Student: The target is a DUF982 domain-containing protein from Mesorhizobium, and the site is a mostly helical surface with adjoining loops.

Its sequence is: MLRVPQSQFLGPEDLAICQRVFDQICADAMLDRDSTDSQALALTVLTFFQRGAVDHDELLAAVLSRLEEFTKPRGEN

The starting antibody Fv is: VH: EVQLVESGGGLVQPGGSLRLSCAASGYTSSFSVIHWVRQAPGKGLEWIGGINISSGKTIFSPKFKGRFTISADTSKNTAYLQMNSLRAEDTAVYYCARGFAGTFFLYWGQGTLVTVSS VL: DIQMTQSPSSLSASVGDRVTITCRASSSSSYSNLHWYQQKPGKAPKLLIYSASILQSGVPSRFSGSRSGTDFTLTISSLQPEDFATYYCQQTNYYTQIYTFGQGTKVEIK

Computed backbone of the complex, before any changes:
């Protein structure tokens, strides 16, 4: 069971933004919604939203940039 | 660095079959999708379909569903495009591209030419 | 299927000109994204802009993208000799999982 600090409340509009970004990446990457990778993606989306990327395009770009970084070989300049 | 190398192109007769390969090197994630895109001489880009190498799930343009199939060998980090019942209009350079998180095609191979001619 | 109409099919411009290329989608959808690619002769395409307006890393700032409804615009604010190429828009729809390229715009430098 994941324990999350009580400092974060997401209203319906906030959840809709996070859900749309998550749904887009899951669909485009053809991820299983039940997979460990989809769960990690959901946490990544929420993390960036809570860090202040609250606009849909800003959130999408931040998450995609994070995922791009994970796919680069180590030592790339 | 991510590199994509297409192979398997060549000359084939109408009605024939050909299998193209797209070998990916460098780190790939479970978010990575390999897409196939073709370009007939002097023409534009045409999306064929894609595959998530890790899961084996595929998507297809409705135009190509049935004649072309896409598969992968996860152990070789390689995607395949099987083309059947080839026609002259299938003559094109065939590219593979890596759809980062599936959303856009960030990395492209150099392409392999398929010529369908008697 | 979503239809993309890219215009113009070709144009000629001088170094320093402002160049505008348009893609029009047949319908609007919150499930759609649009991307722009540059392709030079004999080379594979290169991503310029994703999600209508976000500049890909390493792409010069003279390139920009915008959206108004179903109209998407790629602008080159001051055309350079290396911008001679063909430009393609690509629409993706994550609900239908269909990816469609525009017909292309060939930019020729006078």
């Amino acid at each position: 069971m994941l324990r999350v600090p009580q400092s974060q409340f997401l209203g319906p509009e906030d959840l809709a933004i996070c859900q749309r970004v998550f749904d887009q990446i899951c669909a485009d990457a053809m991820l299983d919604r039940d997979s460990t990778d989809s769960q990690a993606l959901a946490l990544t989306v929420l993390t960036f939203f809570q860090r202040g990327a609250v606009d849909h395009d800003e959130l999408l770009a931040a998450v995609l940039s994070r995922l791009e970084e994970f796919t680069k070989p180590r030592g790339e300049n | 660095e991510v590199q994509l190398v297409e192979s398997g192109g060549g000359l084939v007769q109408p009605g024939g079959s050909l299998r193209l390969s797209c070998a990916a090197s460098g780190y790939t994630s479970s978010f990575s999708v390999i897409h196939w895109v073709r370009q007939a001489p002097g023409k534009g880009l045409e999306w064929i379909g894609g595959i998530n190498i890790s899961s084996g799930k595929t998507i297809f343009s409705p135009k190509f569903k049935g004649r072309f199939t896409i598969s992968a060998d996860t152990s070789k980090n390689t995607a395949y495009l099987q083309m059947n019942s080839l026609r002259a209009e299938d003559t094109a350079v065939y590219y593979c591209a890596r759809g980062f998180a599936g959303t856009f095609f960030l990395y492209w191979g150099q392409g392999t030419l398929v010529t369908v001619s008697s | 299927d979503i239809q993309m109409t890219q215009s113009p099919s070709s144009l000629s411009a001088s170094v320093g000109d402002r160049v505008t290329i348009t893609c029009r989608a047949s319908s609007s959808s919150s499930y759609s994204n649009l991307h722009w690619y540059q392709q030079k002769p004999g080379k594979a395409p290169k991503l310029l802009i994703y999600s209508a307006s976000i500049l890909q890393s390493g792409v010069p700032s003279r390139f920009s993208g915008s959206r108004s409804g179903t109209d998407f615009t790629l602008t080159i604010s001051s055309l350079q000799p290396e911008d001679f190429a063909t430009y393609y828009c690509q629409q993706t729809n994550y609900y239908t999982q269909i990816y469609t390229f525009g017909q292309g715009t060939k930019v020729e430098i006078k």

How do they meet?

Tutor: All structures and outcomes here are computer predictions of binding, not measurements. Numbering runs sequentially along each chain. Heavy-chain F31 sits against hydrophobic target residues L31, L41 and L67, while heavy-chain V33, K57 and I59 surround target M30. Heavy-chain T103 and light-chain Y99 hydrogen-bond to target D28.

Student: What does heavy-chain S29->Y do in CDR-H1?

Tutor: This mutant comes out far behind the start in the prediction. Serine only grazes target T71. Tyrosine may be too bulky there, but the mutant has no reliable placement to inspect.

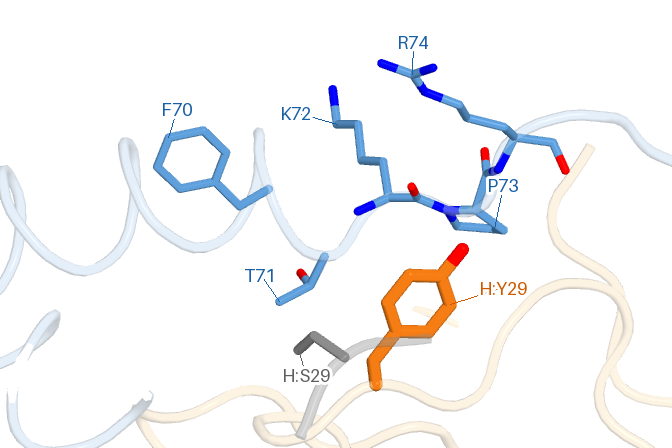
Heavy-chain S29->Y near target F70 to R74, with the old side chain gray, the new one orange and target residues blue. Only one of the repeated predictions is pictured each time, with dashes for its possible hydrogen bonds; a bond that most other predictions lack is treated as absent in the text.

Student: And heavy-chain K57->S with F104->L?

Tutor: The prediction is about level with the start. In CDR-H2, serine touches target M30 as lysine does, suggesting the charge is dispensable. In CDR-H3, leucine loses a faint contact with target L64, while heavy-chain A101 gains target I25.

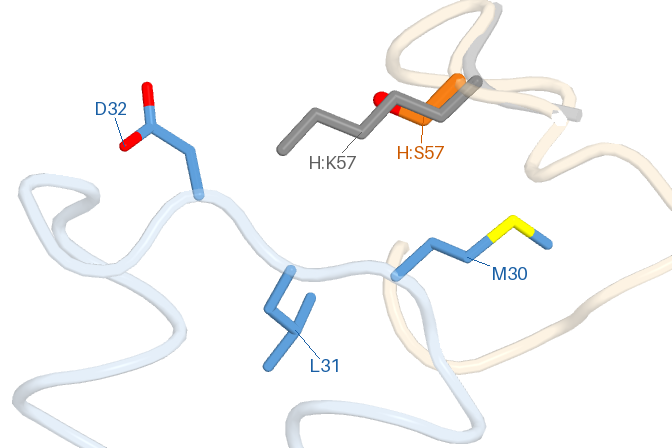
Heavy-chain K57->S beside target M30, L31 and D32.

Student: What about light-chain N33->S in CDR-L1 and Y50->F in the framework?

Tutor: They come out ahead in the prediction, giving the best design so far. Serine gives up a hydrogen bond to target Q24, but phenylalanine settles against target A61, which tyrosine only brushes. Removing the hydroxyl may suit that nonpolar spot, though neither substitution is tested alone. Heavy-chain Y107 also gains a hydrogen bond to target E68.

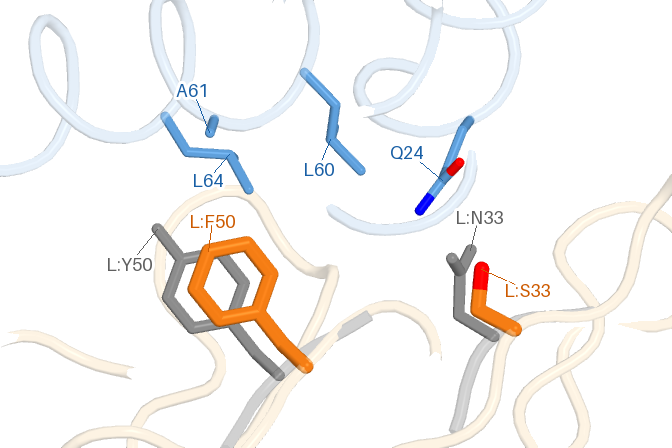
Light-chain N33->S and Y50->F with target Q24, L60, A61 and L64.

Student: Building on that, heavy-chain F31->M and N52->W?

Tutor: The pair falls far behind in the prediction. Phenylalanine nestles among target I25, L31, L41 and L67, and asparagine, in CDR-H2, bonds to the backbone of target A29. With both replaced, no dependable pose emerges, and either substitution could be responsible.

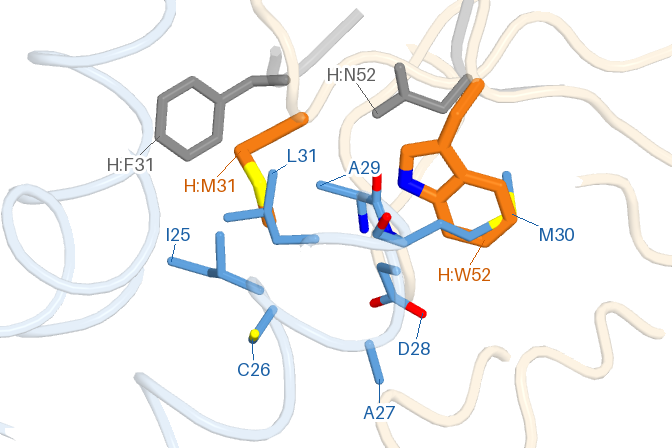
Heavy-chain F31->M and N52->W, overlaid on the earlier design's pose, near target I25 to L31.

Student: How about heavy-chain V33->M with light-chain S53->T?

Tutor: It lands far behind in the prediction. Methionine keeps valine's contacts with target A29 and M30, and threonine, like serine, skims target D57. Heavy-chain F31 loses target I25 and heavy-chain N52 loses target M30, so the longer methionine may displace its neighbours.

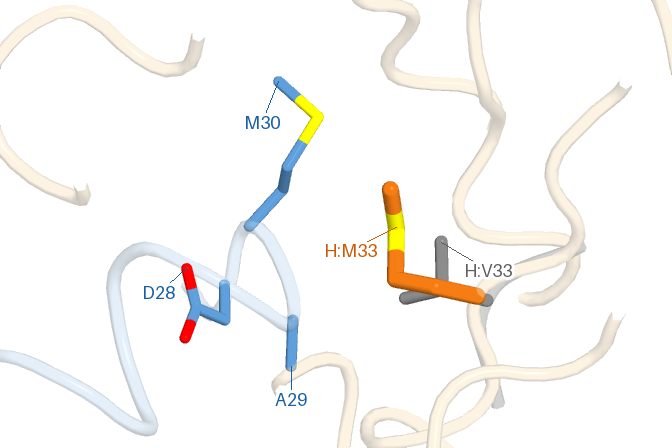
Heavy-chain V33->M beside target D28, A29 and M30.

Student: In CDR-H3, heavy-chain F100->P and T103->N?

Tutor: The prediction hardly moves. Proline rests on target L64, whereas phenylalanine covers target L67 and E68. Asparagine turns threonine's glancing contacts into a hydrogen bond to target D28 and packing against target L64. Gains and losses may cancel.

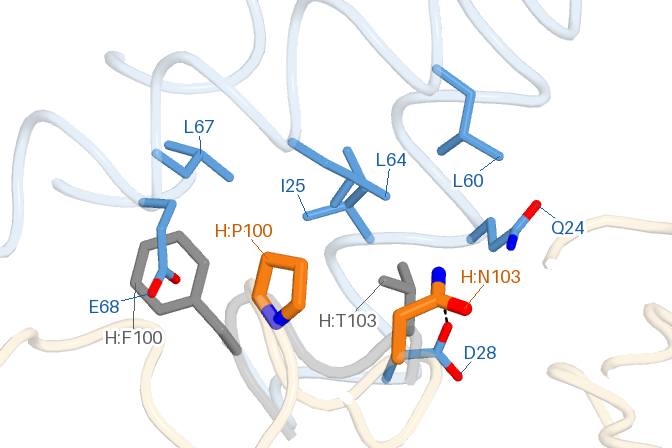
Heavy-chain F100->P and T103->N with target D28, L64, L67 and E68.

Student: And heavy-chain F100->H with light-chain Y99->N?

Tutor: That comes out far behind in the prediction. Histidine keeps target E68 and bonds to the backbone of target L64. In CDR-L3, however, the shorter asparagine loses tyrosine's hydrogen bond to target D28, plausibly the costlier change.

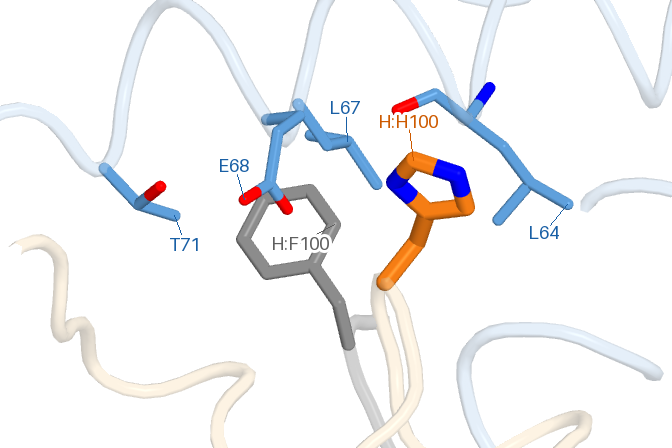
Heavy-chain F100->H near target L64, L67, E68 and T71.

Student: What of light-chain S51->K and Y94->K?

Tutor: The prediction puts them far behind. Serine has little contact to lose, but tyrosine lies across target D23, Q24 and A27. Neither lysine finds a steady partner, suggesting that positive charge near an acidic surface cannot simply replace packing.

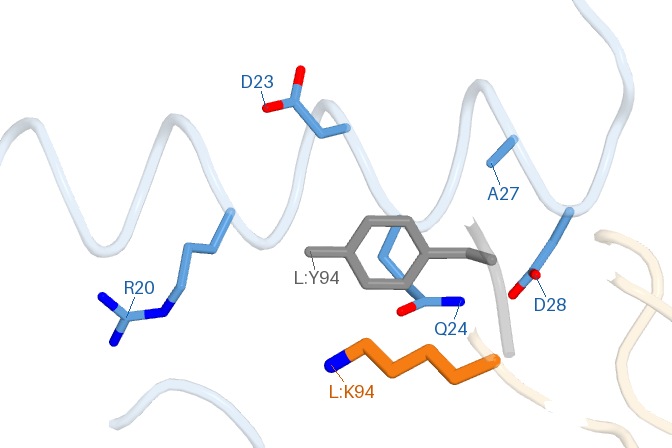
Light-chain Y94->K near target D23, Q24 and A27.

Student: Suppose heavy-chain F100->P comes with light-chain I54->R?

Tutor: This mutant comes out ahead in the prediction and becomes the best design so far. Proline again trades target L67 and E68 for L64. Arginine, in CDR-L2, lies against target D57 as isoleucine does, and its charge may suit that acidic patch. The gain belongs to the pair.

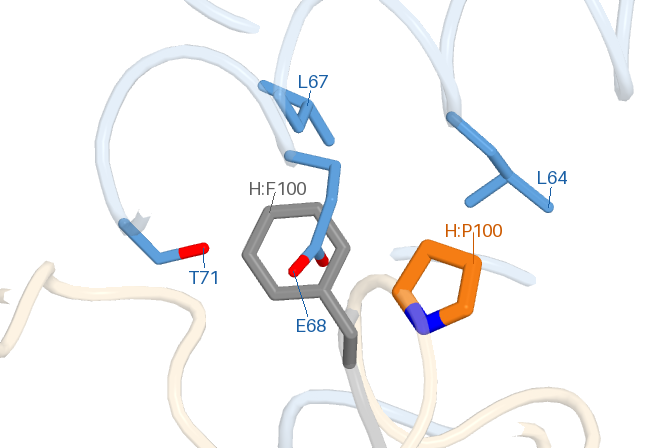
Heavy-chain F100->P near target L64, L67, E68 and T71.

Student: From there, heavy-chain G50->A and T103->G?

Tutor: They come out behind in the prediction. Alanine, like the glycine it replaces, scarcely reaches target M30. The new glycine bonds to target D28 through its backbone but lacks threonine's packing against target D28 and L64, which may explain the drop.

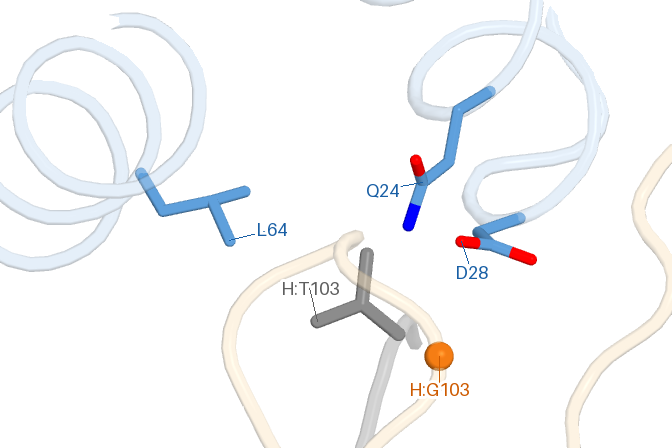
Heavy-chain T103->G with target Q24, D28 and L64.

Student: What about heavy-chain F31->Y alone?

Tutor: It is roughly even in the prediction. The ring keeps target I25, L31 and L67, losing L41 but gaining a hydrogen bond to the backbone of target D37. Either aromatic residue seems to fit.

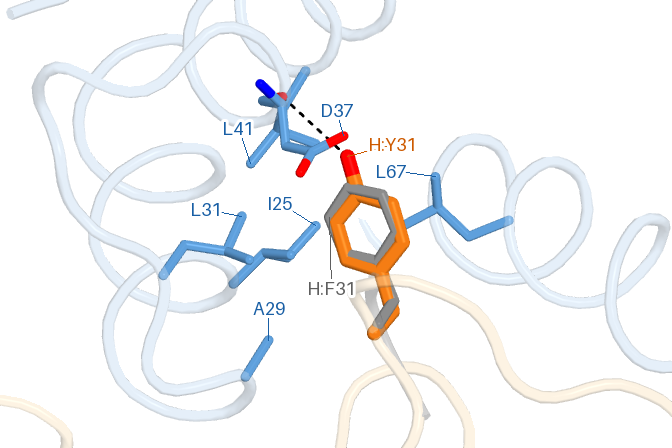
Heavy-chain F31->Y among target I25, L31, D37, L41 and L67.

Student: And heavy-chain I51->V with G102->A?

Tutor: In the prediction, this pair falls behind. Valine stays as marginal to target M30 as isoleucine, while alanine touches target D28 more than glycine does. The contacts do not explain the result.

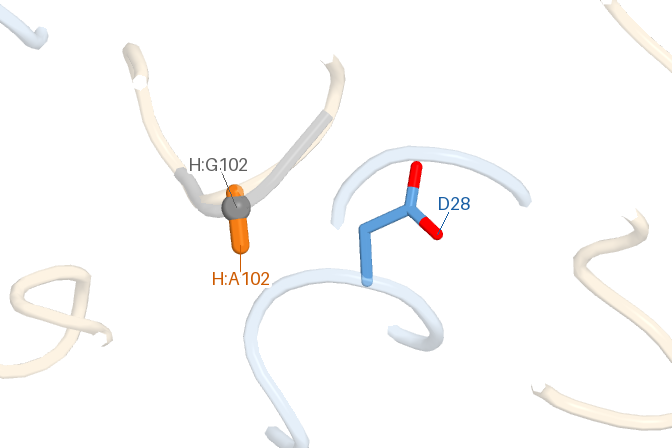
Heavy-chain G102->A beside target D28.

Student: Heavy-chain T103->Y with light-chain R54->I?

Tutor: The prediction is about level, so neither is kept. Tyrosine leaves target D28 and spreads over target Q24, L60 and L64, while isoleucine retains target D57. Broader packing might offset the lost charge, or both may matter little.

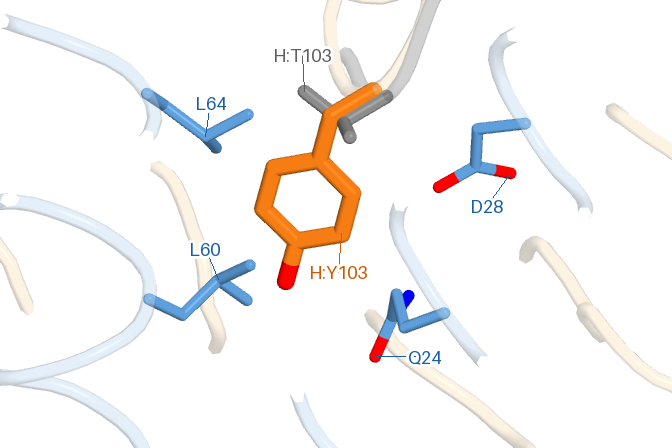
Heavy-chain T103->Y with target Q24, D28, L60 and L64.

Student: How does light-chain S51->N fare?

Tutor: It makes little difference to the prediction. Both polar side chains merely brush target D57 and L60.

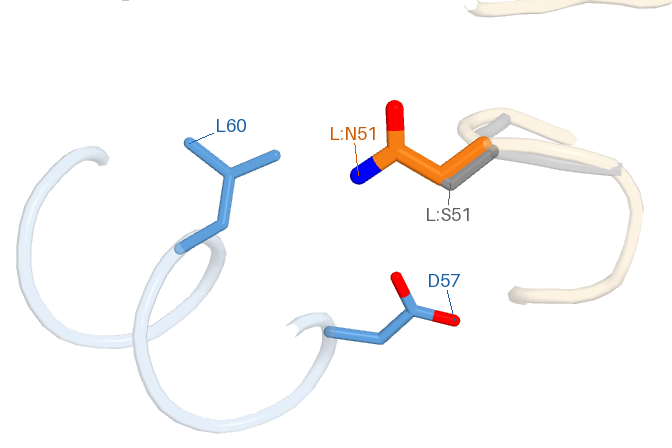
Light-chain S51->N near target D57 and L60.

Student: And heavy-chain Y27->E with S29->T?

Tutor: They roughly tie with the best design so far in the prediction. Tyrosine's backbone bond to target T71 and its contact with target P73 disappear, as does serine's faint touch on target F70 and T71. This edge may contribute little.

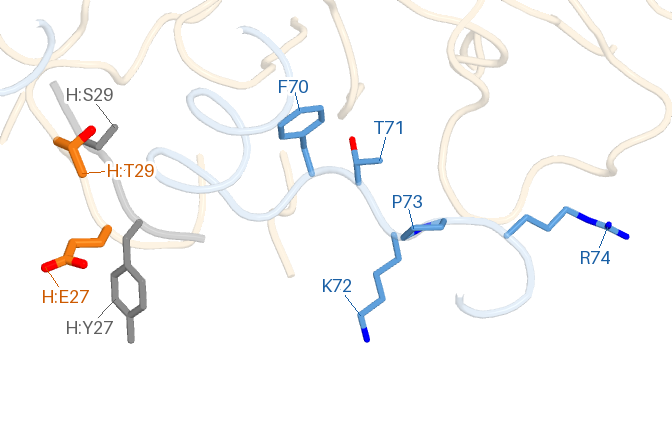
Heavy-chain Y27->E and S29->T near target F70 to R74.

Student: What does light-chain T92->N do in CDR-L3?

Tutor: It comes out ahead in the prediction and is carried forward. Threonine has no stable contact, whereas asparagine hydrogen-bonds to target D28 and, through its backbone, to target Q24. An amide donating to a carboxylate plausibly explains the gain, although contacts also shift elsewhere, including new heavy-chain ones with target E68.

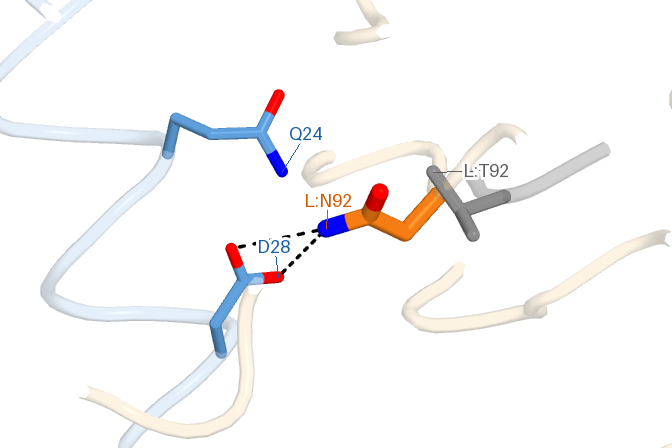
Light-chain T92->N beside target Q24 and D28.

Student: Then heavy-chain F104->S with light-chain S53->P?

Tutor: The prediction places this mutant behind. In the best design so far, the phenylalanine rests on target L64 and the light-chain serine hydrogen-bonds to target E58. Both interactions vanish, as does the bond from heavy-chain T103 to target D28, so several losses may contribute.

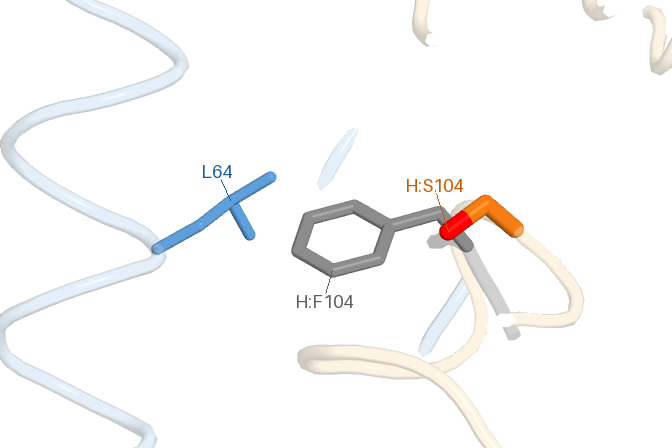
Heavy-chain F104->S near target L64.

Student: And light-chain Y94->L?

Tutor: The prediction stays about the same. Leucine covers target D23 and Q24 as tyrosine does, suggesting the ring and hydroxyl are optional.

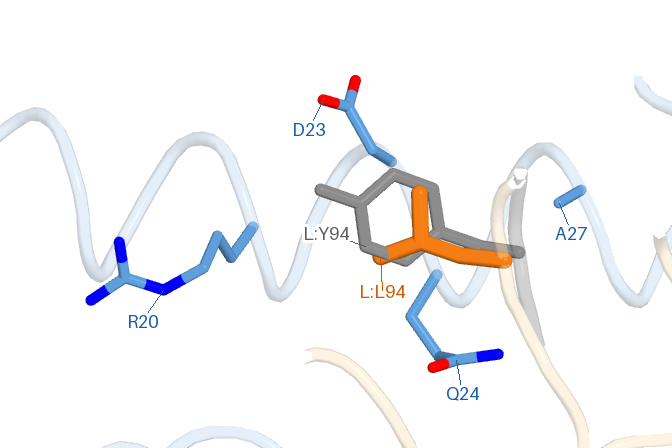
Light-chain Y94->L with target R20, D23, Q24 and A27.

Student: Which design is best overall?

Tutor: The one with heavy-chain F100->P and light-chain N33->S, Y50->F, I54->R and T92->N, which comes out far ahead of the start in the prediction.

Its sequence is: VH: EVQLVESGGGLVQPGGSLRLSCAASGYTSSFSVIHWVRQAPGKGLEWIGGINISSGKTIFSPKFKGRFTISADTSKNTAYLQMNSLRAEDTAVYYCARGPAGTFFLYWGQGTLVTVSS VL: DIQMTQSPSSLSASVGDRVTITCRASSSSSYSSLHWYQQKPGKAPKLLIFSASRLQSGVPSRFSGSRSGTDFTLTISSLQPEDFATYYCQQNNYYTQIYTFGQGTKVEIK

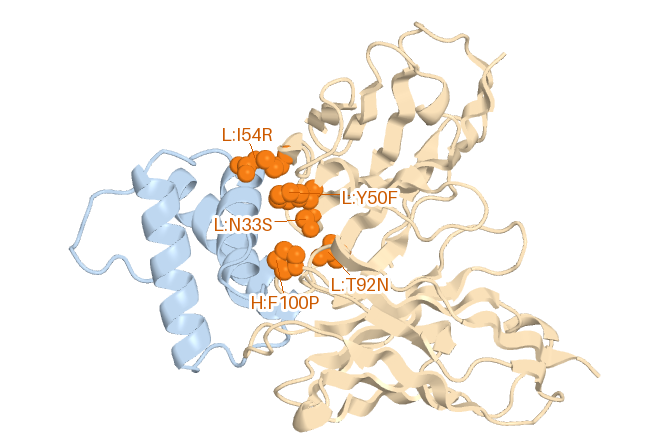
The final complex, with the target pale blue, the binder pale orange and side chains that differ from the start as orange spheres.

Student: So what does this target want from a binder?

Tutor: The predictions favor hydrogen-bond donors around target D28: light-chain N92, the only gain traced to a single substitution, alongside light-chain Y99 and heavy-chain T103. They favor an aromatic residue at heavy-chain 31 for the hydrophobic patch, and tyrosine or leucine at light-chain 94 over target D23 and Q24.

Paired substitutions give more tentative support to nonpolar packing by light-chain F50 on target A61 and heavy-chain P100 and F104 on target L64. The same goes for polar or positive partners for target E58, where light-chain S53 makes a hydrogen bond and light-chain R54 ends up in a salt bridge.

The predictions disfavor bulky tyrosine at heavy-chain 29. With the same caution about pairs, they argue against larger side chains at heavy-chain 33, 52 and 102, very small ones at heavy-chain 103 and 104, and lysines at light-chain 51 and 94.